# Side-chain replacements in a minibinder against a phasin domain-containing protein

The target is a phasin domain-containing protein.

Target sequence: MSNQFFAVTPFQIPEPFRAFAENGVNQARDGYQKFKAAAESNNEALEAAYASATKGASGFGAKLVEIAQTNVTSSFDFAQSLFGVTSLPEALELVSAHARKQFEALTAQSQELAELGQKVATETVEPIKASVTKAFQNVA

Starting binder sequence: YDDDDDDDDADKNEEEKELIKMLLDAIKILMKEIKALLFVLAALKDGDGDDKFGENINILQSILDMLEDAEEKLEKFLKKLKKE

Co-folded model of the target and the binder:
Amino acid sequence: MSNQFFAVTPFQIPEPFRAFAENGVNQARDGYQKFKAAAESNNEALEAAYASATKGASGFGAKLVEIAQTNVTSSFDFAQSLFGVTSLPEALELVSAHARKQFEALTAQSQELAELGQKVATETVEPIKASVTKAFQNVA
Amino acid sequence: YDDDDDDDDADKNEEEKELIKMLLDAIKILMKEIKALLFVLAALKDGDGDDKFGENINILQSILDMLEDAEEKLEKFLKKLKKE
Repeated sequence: MSNQFFAVTPFQIPEPFRAFAENGVNQARDGYQKFKAAAESNNEALEAAYASATKGASGFGAKLVEIAQTNVTSSFDFAQSLFGVTSLPEALELVSAHARKQFEALTAQSQELAELGQKVATETVEPIKASVTKAFQNVA
Repeated sequence: YDDDDDDDDADKNEEEKELIKMLLDAIKILMKEIKALLFVLAALKDGDGDDKFGENINILQSILDMLEDAEEKLEKFLKKLKKE
């Protein structure tokens, strides 16, 4: 198996340490864009993984992947923004804004997963409930 | 008076250390979130027994390696600022 290496672009280490580490993060983001493109062209692999997660609950797997990908993208944006700051107060504002955004995203993601759980439970229970209700009506 | 270890602006040096710590924390969070994505993909793959995610997993592992390298370089620079 070949060692799949993202070649580190040879560049002079700039005198500011910031540019050196920033280029490392930028190269990692370029690799993540390649991952996203590969995942999009392998939609059938994603659908197969959803079917294998649980029968009757395949939407959870898809939502979990979506959540994880959204969080990675947001974290790349945050890290790249930090490399662009020109002062410590600016960095502190970005950290605070990211923390608020992450808390709001977590809340929304938790609600989406809870709604999916209720939908799956309802779709499983409704046929049983209808059969029982009909059985009681016929007994009279 | 060649003072290469000049500390006549200690406030500026301290701000650089804080920024580097924030950058390190951001990279660590990013790596944690990529590891979470790997965990979800691995769990879905195991349920199917299908290796269609293998290429995607390899790409994500390579990204983690790149981020670990960036983290190590920032940590070395932080130690250098602490008079290493």

All structures and binding outcomes here are computed predictions, not measurements.

## Round 1: Ile34Trp and Phe77Trp

With Ile34Trp and Phe77Trp, the binder ranks far worse than the starting design, which serves as the reference. Binder Ile34, in helix 1, meets target Val72 and Phe76, while Phe77, in helix 2, meets target Phe17. The variant cannot be placed reliably. Tryptophan may be too bulky at one site or both.

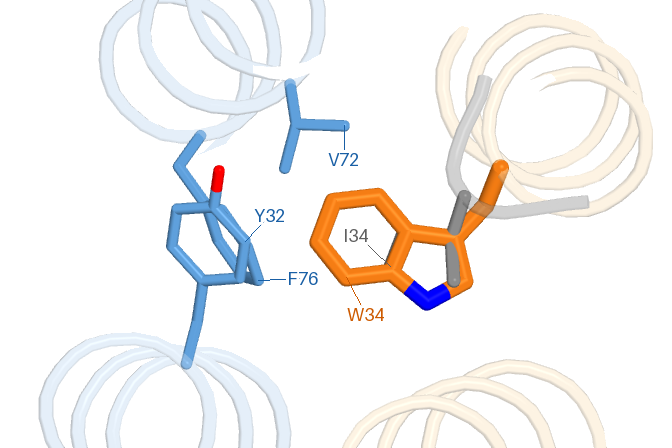
Ile34Trp overlaid on the reference pose, with the old side chain gray, the new one orange, and target Tyr32, Val72 and Phe76 blue. Here and below, any dashes link polar atoms that lie close in one sampled model; only those that persist from model to model count as bonds in the text.

## Round 2: Met22Asn and Glu33Tyr

Met22Asn and Glu33Tyr, both in helix 1, make predicted binding much weaker. Met22 normally nestles among target Leu88, Ala91, Leu92 and Val95, a nonpolar patch unlikely to suit an amide. Glu33 touches target Asn71 and hydrogen-bonds to Ser75. With the new pose uncertain, either replacement could be responsible.

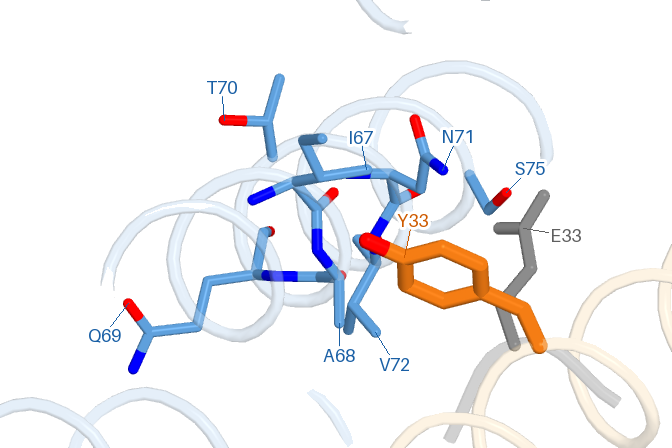
Glu33Tyr overlaid on the reference pose near target Asn71, Val72 and Ser75.

## Round 3: Glu15Ser and Ile20Phe

The helix 1 pair Glu15Ser and Ile20Phe ranks worse. Position 15 trades target Leu88 for Phe11, and position 20, previously without a steady partner, reaches target Ile13 and Phe17. Binder Leu19 also gains target Ile13, while binder Ile34 loses target Phe76. The new nonpolar contacts apparently fail to offset the losses.

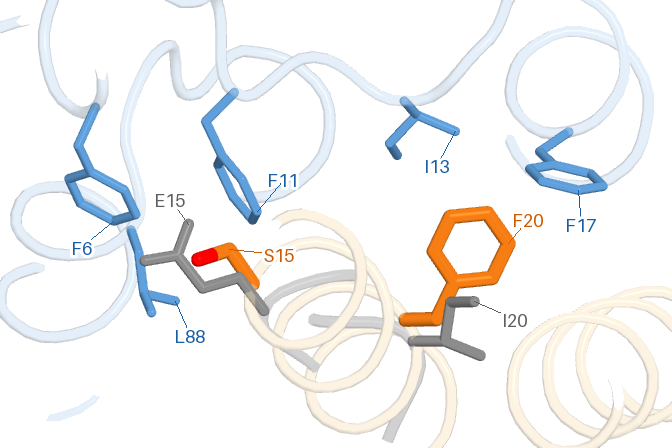
Glu15Ser and Ile20Phe with target Phe11, Ile13, Phe17 and Leu88.

## Round 4: Leu67Arg

After Leu67Arg, the modelled interaction gets much weaker. This helix 2 leucine rests against target Ala28, and the arginine variant has no dependable pose. A long, charged side chain is probably costly to bury against a methyl group.

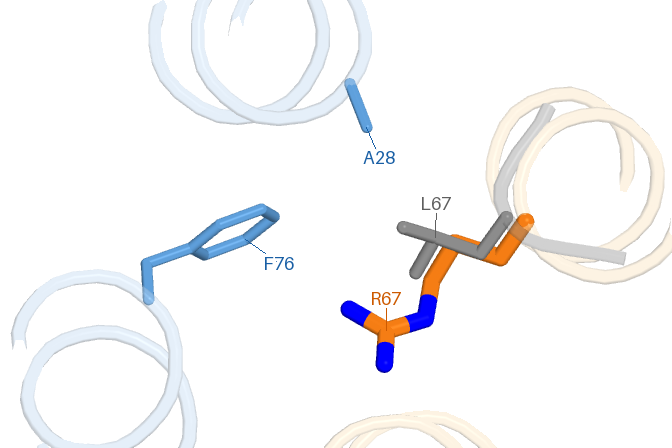
Leu67Arg superimposed on the reference pose beside target Ala28 and Phe76.

## Round 5: Lys73Tyr

Lys73Tyr leaves predicted binding essentially unchanged. In helix 2, the tyrosine keeps lysine's contact with target Phe20 and adds Phe17. This aromatic patch seems to accept either a ring or lysine's hydrocarbon stem, and the reference keeps Lys73.

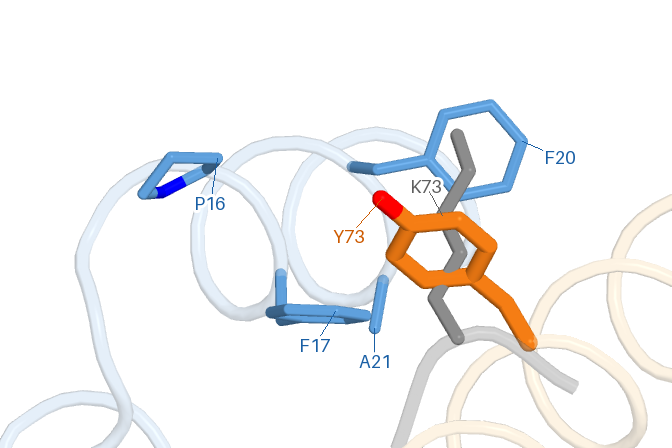
Lys73Tyr beside target Phe17 and Phe20.

## Round 6: Leu37Ser

Leu37Ser ranks far worse. From helix 1, leucine reaches target Phe35, Ala68 and Gln69, but the serine variant's placement is unclear. Small, polar serine plausibly surrenders that packing without supplying an interaction in return.

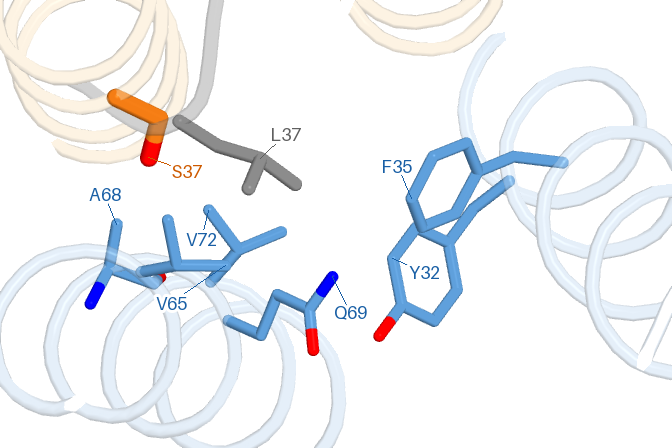
Leu37Ser among target Phe35, Ala68 and Gln69.

## Round 7: Glu33Leu and Ile59Leu

Combining Glu33Leu with Ile59Leu gives much weaker predicted binding. Leucine at 33 cannot make the side-chain hydrogen bond to target Ser75, and at 59 it reshapes a helix 2 residue that meets target Phe35. No reliable structure shows which matters more.

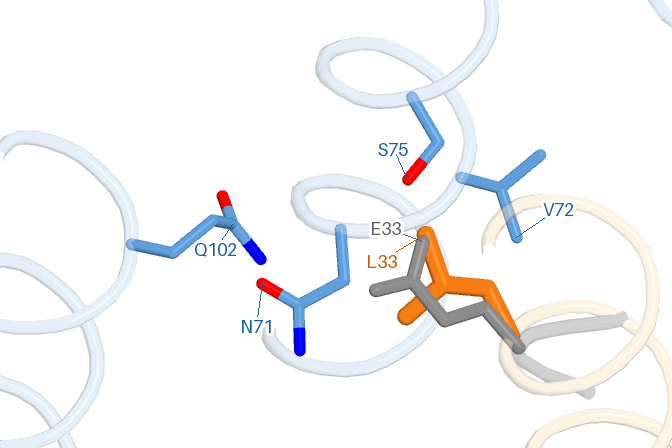
Glu33Leu overlaid on the reference pose near target Asn71 and Ser75.

## Round 8: Glu15Thr and Ile20Val

With Glu15Thr and Ile20Val, the modelled interaction gets weaker. Thr15 retains target Leu88 and adds Phe11, while Val20 picks up target Phe17. These contacts do not explain the decline, although round 3 likewise removes both Glu15 and Ile20.

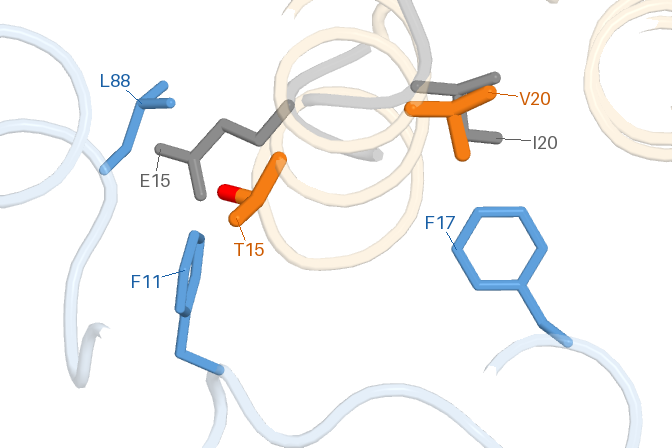
Glu15Thr and Ile20Val with target Phe11, Phe17 and Leu88.

## Round 9: Glu15Leu and Leu30Arg

Glu15Leu and Leu30Arg together rank far worse. In the reference, Glu15 touches target Leu88, and Leu30, further along helix 1, lies against target Ser75 and Phe76. Burying a charge beside Phe76 is a plausible penalty, but the new pose is uncertain and Glu15Leu may contribute.

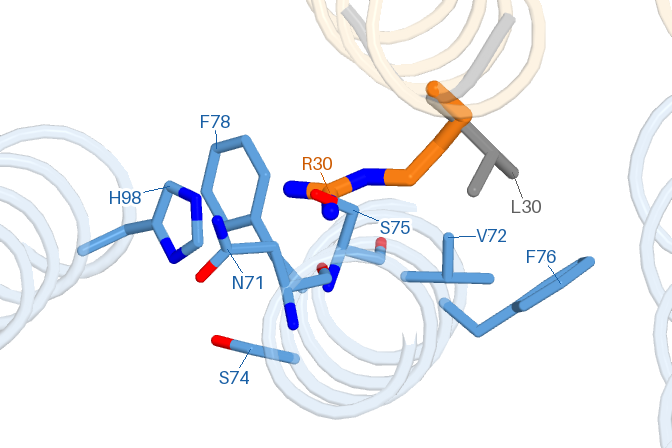
Leu30Arg superimposed on the reference pose near target Ser75, Phe76 and Phe78.

## Round 10: Glu33Ser and Asn56Asp

Under Glu33Ser and Asn56Asp, predicted binding is much weaker, and no trustworthy pose emerges. Serine may be too short to reach target Ser75 as glutamate does. Aspartate puts a charge where neutral Asn56, in helix 2, touches target Phe35.

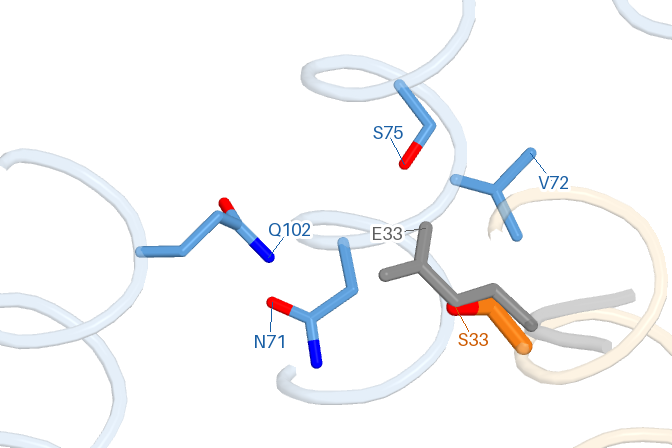
Glu33Ser overlaid on the reference pose beside target Asn71 and Ser75.

## Round 11: Leu19Gln and Asn56Tyr

Leu19Gln with Asn56Tyr makes the modelled interaction much weaker. Glutamine brings polarity to a helix 1 site facing target Val85, and tyrosine adds bulk beside target Phe35. Either could interfere, but the variant's contacts cannot be assigned.

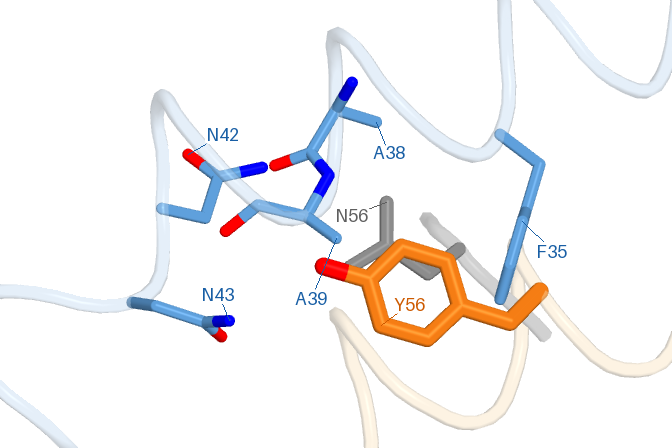
Asn56Tyr near target Phe35, Ala38, Ala39 and Asn42.

## Round 12: Leu44Lys

On its own, Leu44Lys ranks worse. This helix 1 leucine contacts target Tyr50 and Gly61, whereas lysine keeps only Tyr50. Binder Ile34 also loses target Phe76, suggesting a looser fit in this setting.

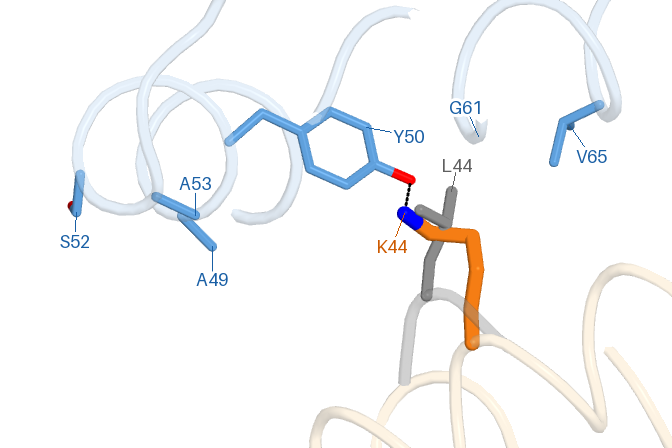
Leu44Lys with target Ala49, Tyr50 and Gly61.

## Round 13: Met22Ile and Phe77Tyr

Met22Ile and Phe77Tyr rank about level with the reference and are not retained. Ile22 keeps target Val95 and gains Leu82 but gives up Leu88, Ala91 and Leu92. Tyr77 keeps target Phe17 and adds Ile13 and Pro14. Both conservative replacements may be tolerated, or their effects may cancel.

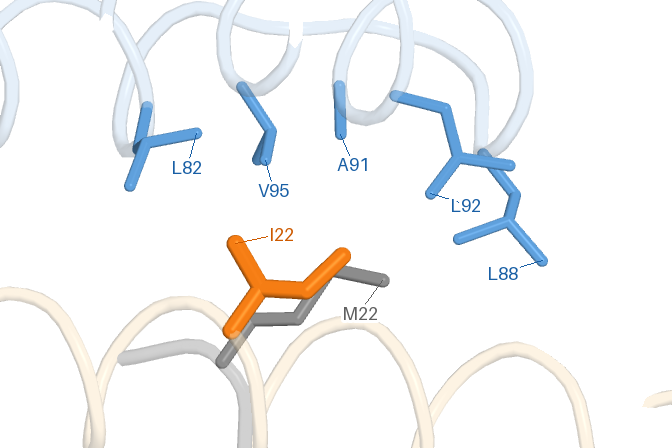
Met22Ile among target Leu82, Leu88, Ala91, Leu92 and Val95.

## Round 14: Leu30Tyr and Ile59Ala

With Leu30Tyr and Ile59Ala, predicted binding is far weaker and the pose is unresolved. Tyrosine may crowd target Ser75 and Phe76, where leucine fits, while alanine removes most of the side chain that meets target Phe35.

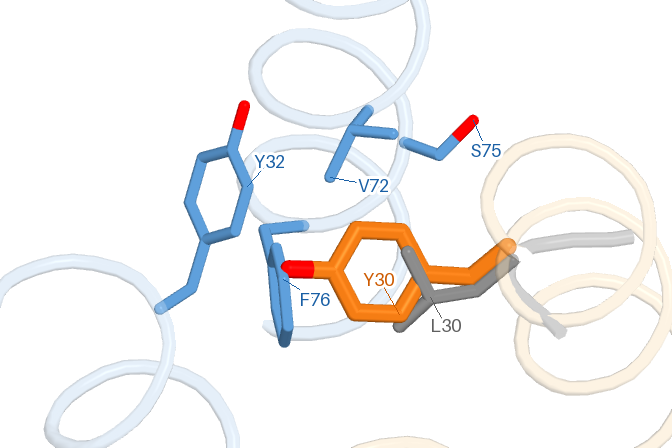
Leu30Tyr overlaid on the reference pose near target Tyr32, Ser75 and Phe76.

## Round 15: Leu19Tyr

With Leu19Tyr, the modelled interaction gets stronger, and this variant becomes the reference. Leucine touches only target Val85. Tyrosine keeps that contact, extends to target Phe11, Ile13 and Leu82, and hydrogen-bonds to the Leu82 backbone. The gain probably comes from a ring that spans nonpolar residues distant in sequence while its hydroxyl finds a polar partner.

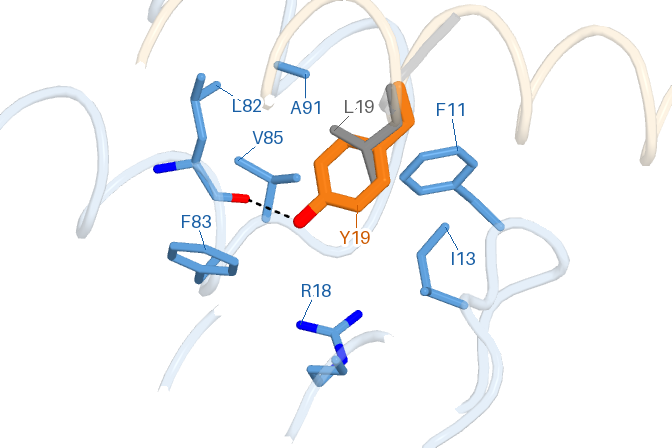
Leu19Tyr among target Phe11, Ile13, Leu82 and Val85.

## Round 16: Glu16Thr and Ala26Phe

Glu16Thr and Ala26Phe, both in helix 1, rank far worse than the Tyr19 reference. Position 16 loses its glancing contact with target Phe11 and Gln12. Phe26 keeps target Phe78 but exchanges Ala79 for His98. Binder Met22 loses target Val95, although binder Glu33 regains a hydrogen bond to target Ser75 that this reference lacks. The ring may be too large for alanine's space, but its effect is not isolated.

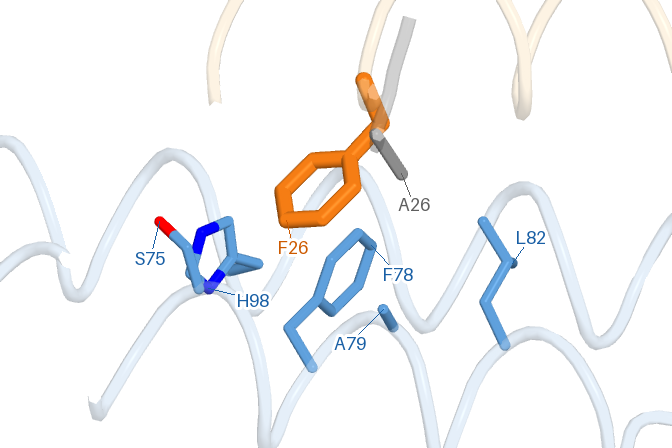
Ala26Phe beside target Phe78, Ala79 and His98.

## Round 17: Leu37Asp and Leu44Lys

Leu37Asp and Leu44Lys make predicted binding stronger, and both join Tyr19 in the reference. Position 37 leaves target Phe35, Ala68, Gln69 and Val72 to hydrogen-bond with Tyr50. Position 44 moves from target Tyr50 and Gly61 to Ala49.

Other binder residues change partners too. Ile34 switches from target Val72 to Tyr32, and Val40 from target Leu64 to Ala49. Glu33 recovers its bond to target Ser75, while Ile20 loses a contact with target Phe17.

Leu37Ser and Leu44Lys each rank worse on the starting design, so context appears important. Aspartate's bond to target Tyr50 may support an arrangement that also accommodates lysine, though aspartate is not tested alone.

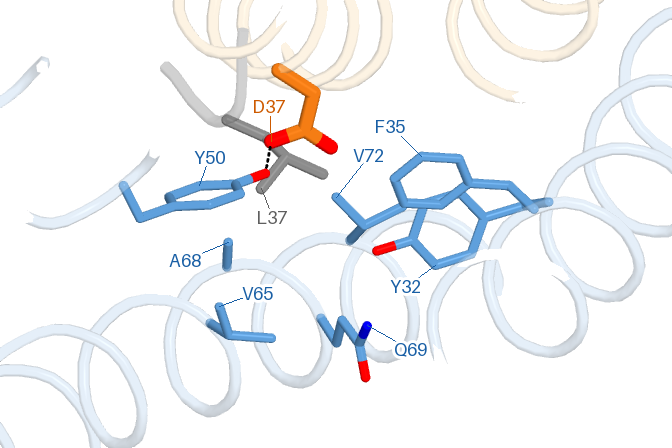
Leu37Asp with target Tyr32, Phe35, Tyr50 and Ala68.

## Round 18: Asp37His and Asn56Gln

Asp37His with Asn56Gln ranks worse and is not kept. Histidine trades the hydrogen bond to target Tyr50 for one to Tyr32 and lies against Tyr32, Phe35 and Ala68. Gln56 still meets target Phe35. Binder Val40 shifts from target Ala49 and Tyr50 to Leu64 and Val65, binder Ile34 regains target Val72, and binder Glu33 loses its bond to target Ser75. This partial reversal of the previous rearrangement may explain the decline.

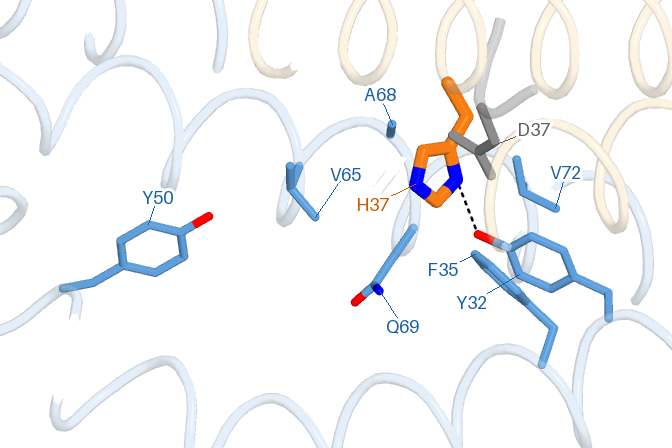
Asp37His among target Tyr32, Phe35, Tyr50 and Ala68.

## The resulting design: Leu19Tyr, Leu37Asp and Leu44Lys

The best design is the round 17 reference. It ranks far better than the start, and its interface is predicted with confidence.

Final binder sequence: YDDDDDDDDADKNEEEKEYIKMLLDAIKILMKEIKADLFVLAAKKDGDGDDKFGENINILQSILDMLEDAEEKLEKFLKKLKKE

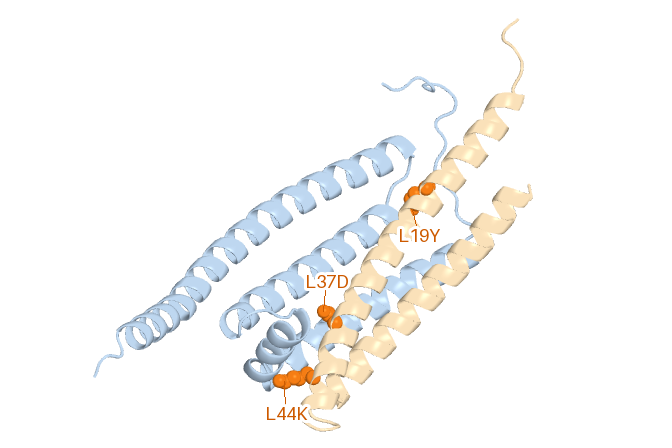
The final complex, with the target pale blue, the binder pale orange, and binder Tyr19, Asp37 and Lys44 as orange spheres.

## What this target wants from a binder

The predictions favor a largely nonpolar face across two helices. In helix 1, Met22 fills the patch around target Leu88 and Val95, small Ala26 fits against target Phe78 and Ala79, and Leu30 meets target Phe76. In helix 2, Ile59 and Leu60 cover target Phe35, Ile63 and Leu67 cover target Ala28, and an aromatic residue at 77 meets target Phe17.

They also favor polar groups with specific partners: Tyr19 with the target's Leu82 backbone, Glu33 with target Ser75, and Asp37, accompanied by Lys44, with target Tyr50. Only Tyr19 shows a gain in isolation.

The predictions argue against arginine at 67, serine at 37, and lysine at 44 by itself. Paired replacements suggest, less firmly, avoiding large rings at 26, 30 and 34, polar amides at 19 and 22, charge at 30, and removal of Glu15 or Glu33. Extra contacts alone do not ensure stronger predicted binding, so each side chain is best chosen for the space and partners available to it.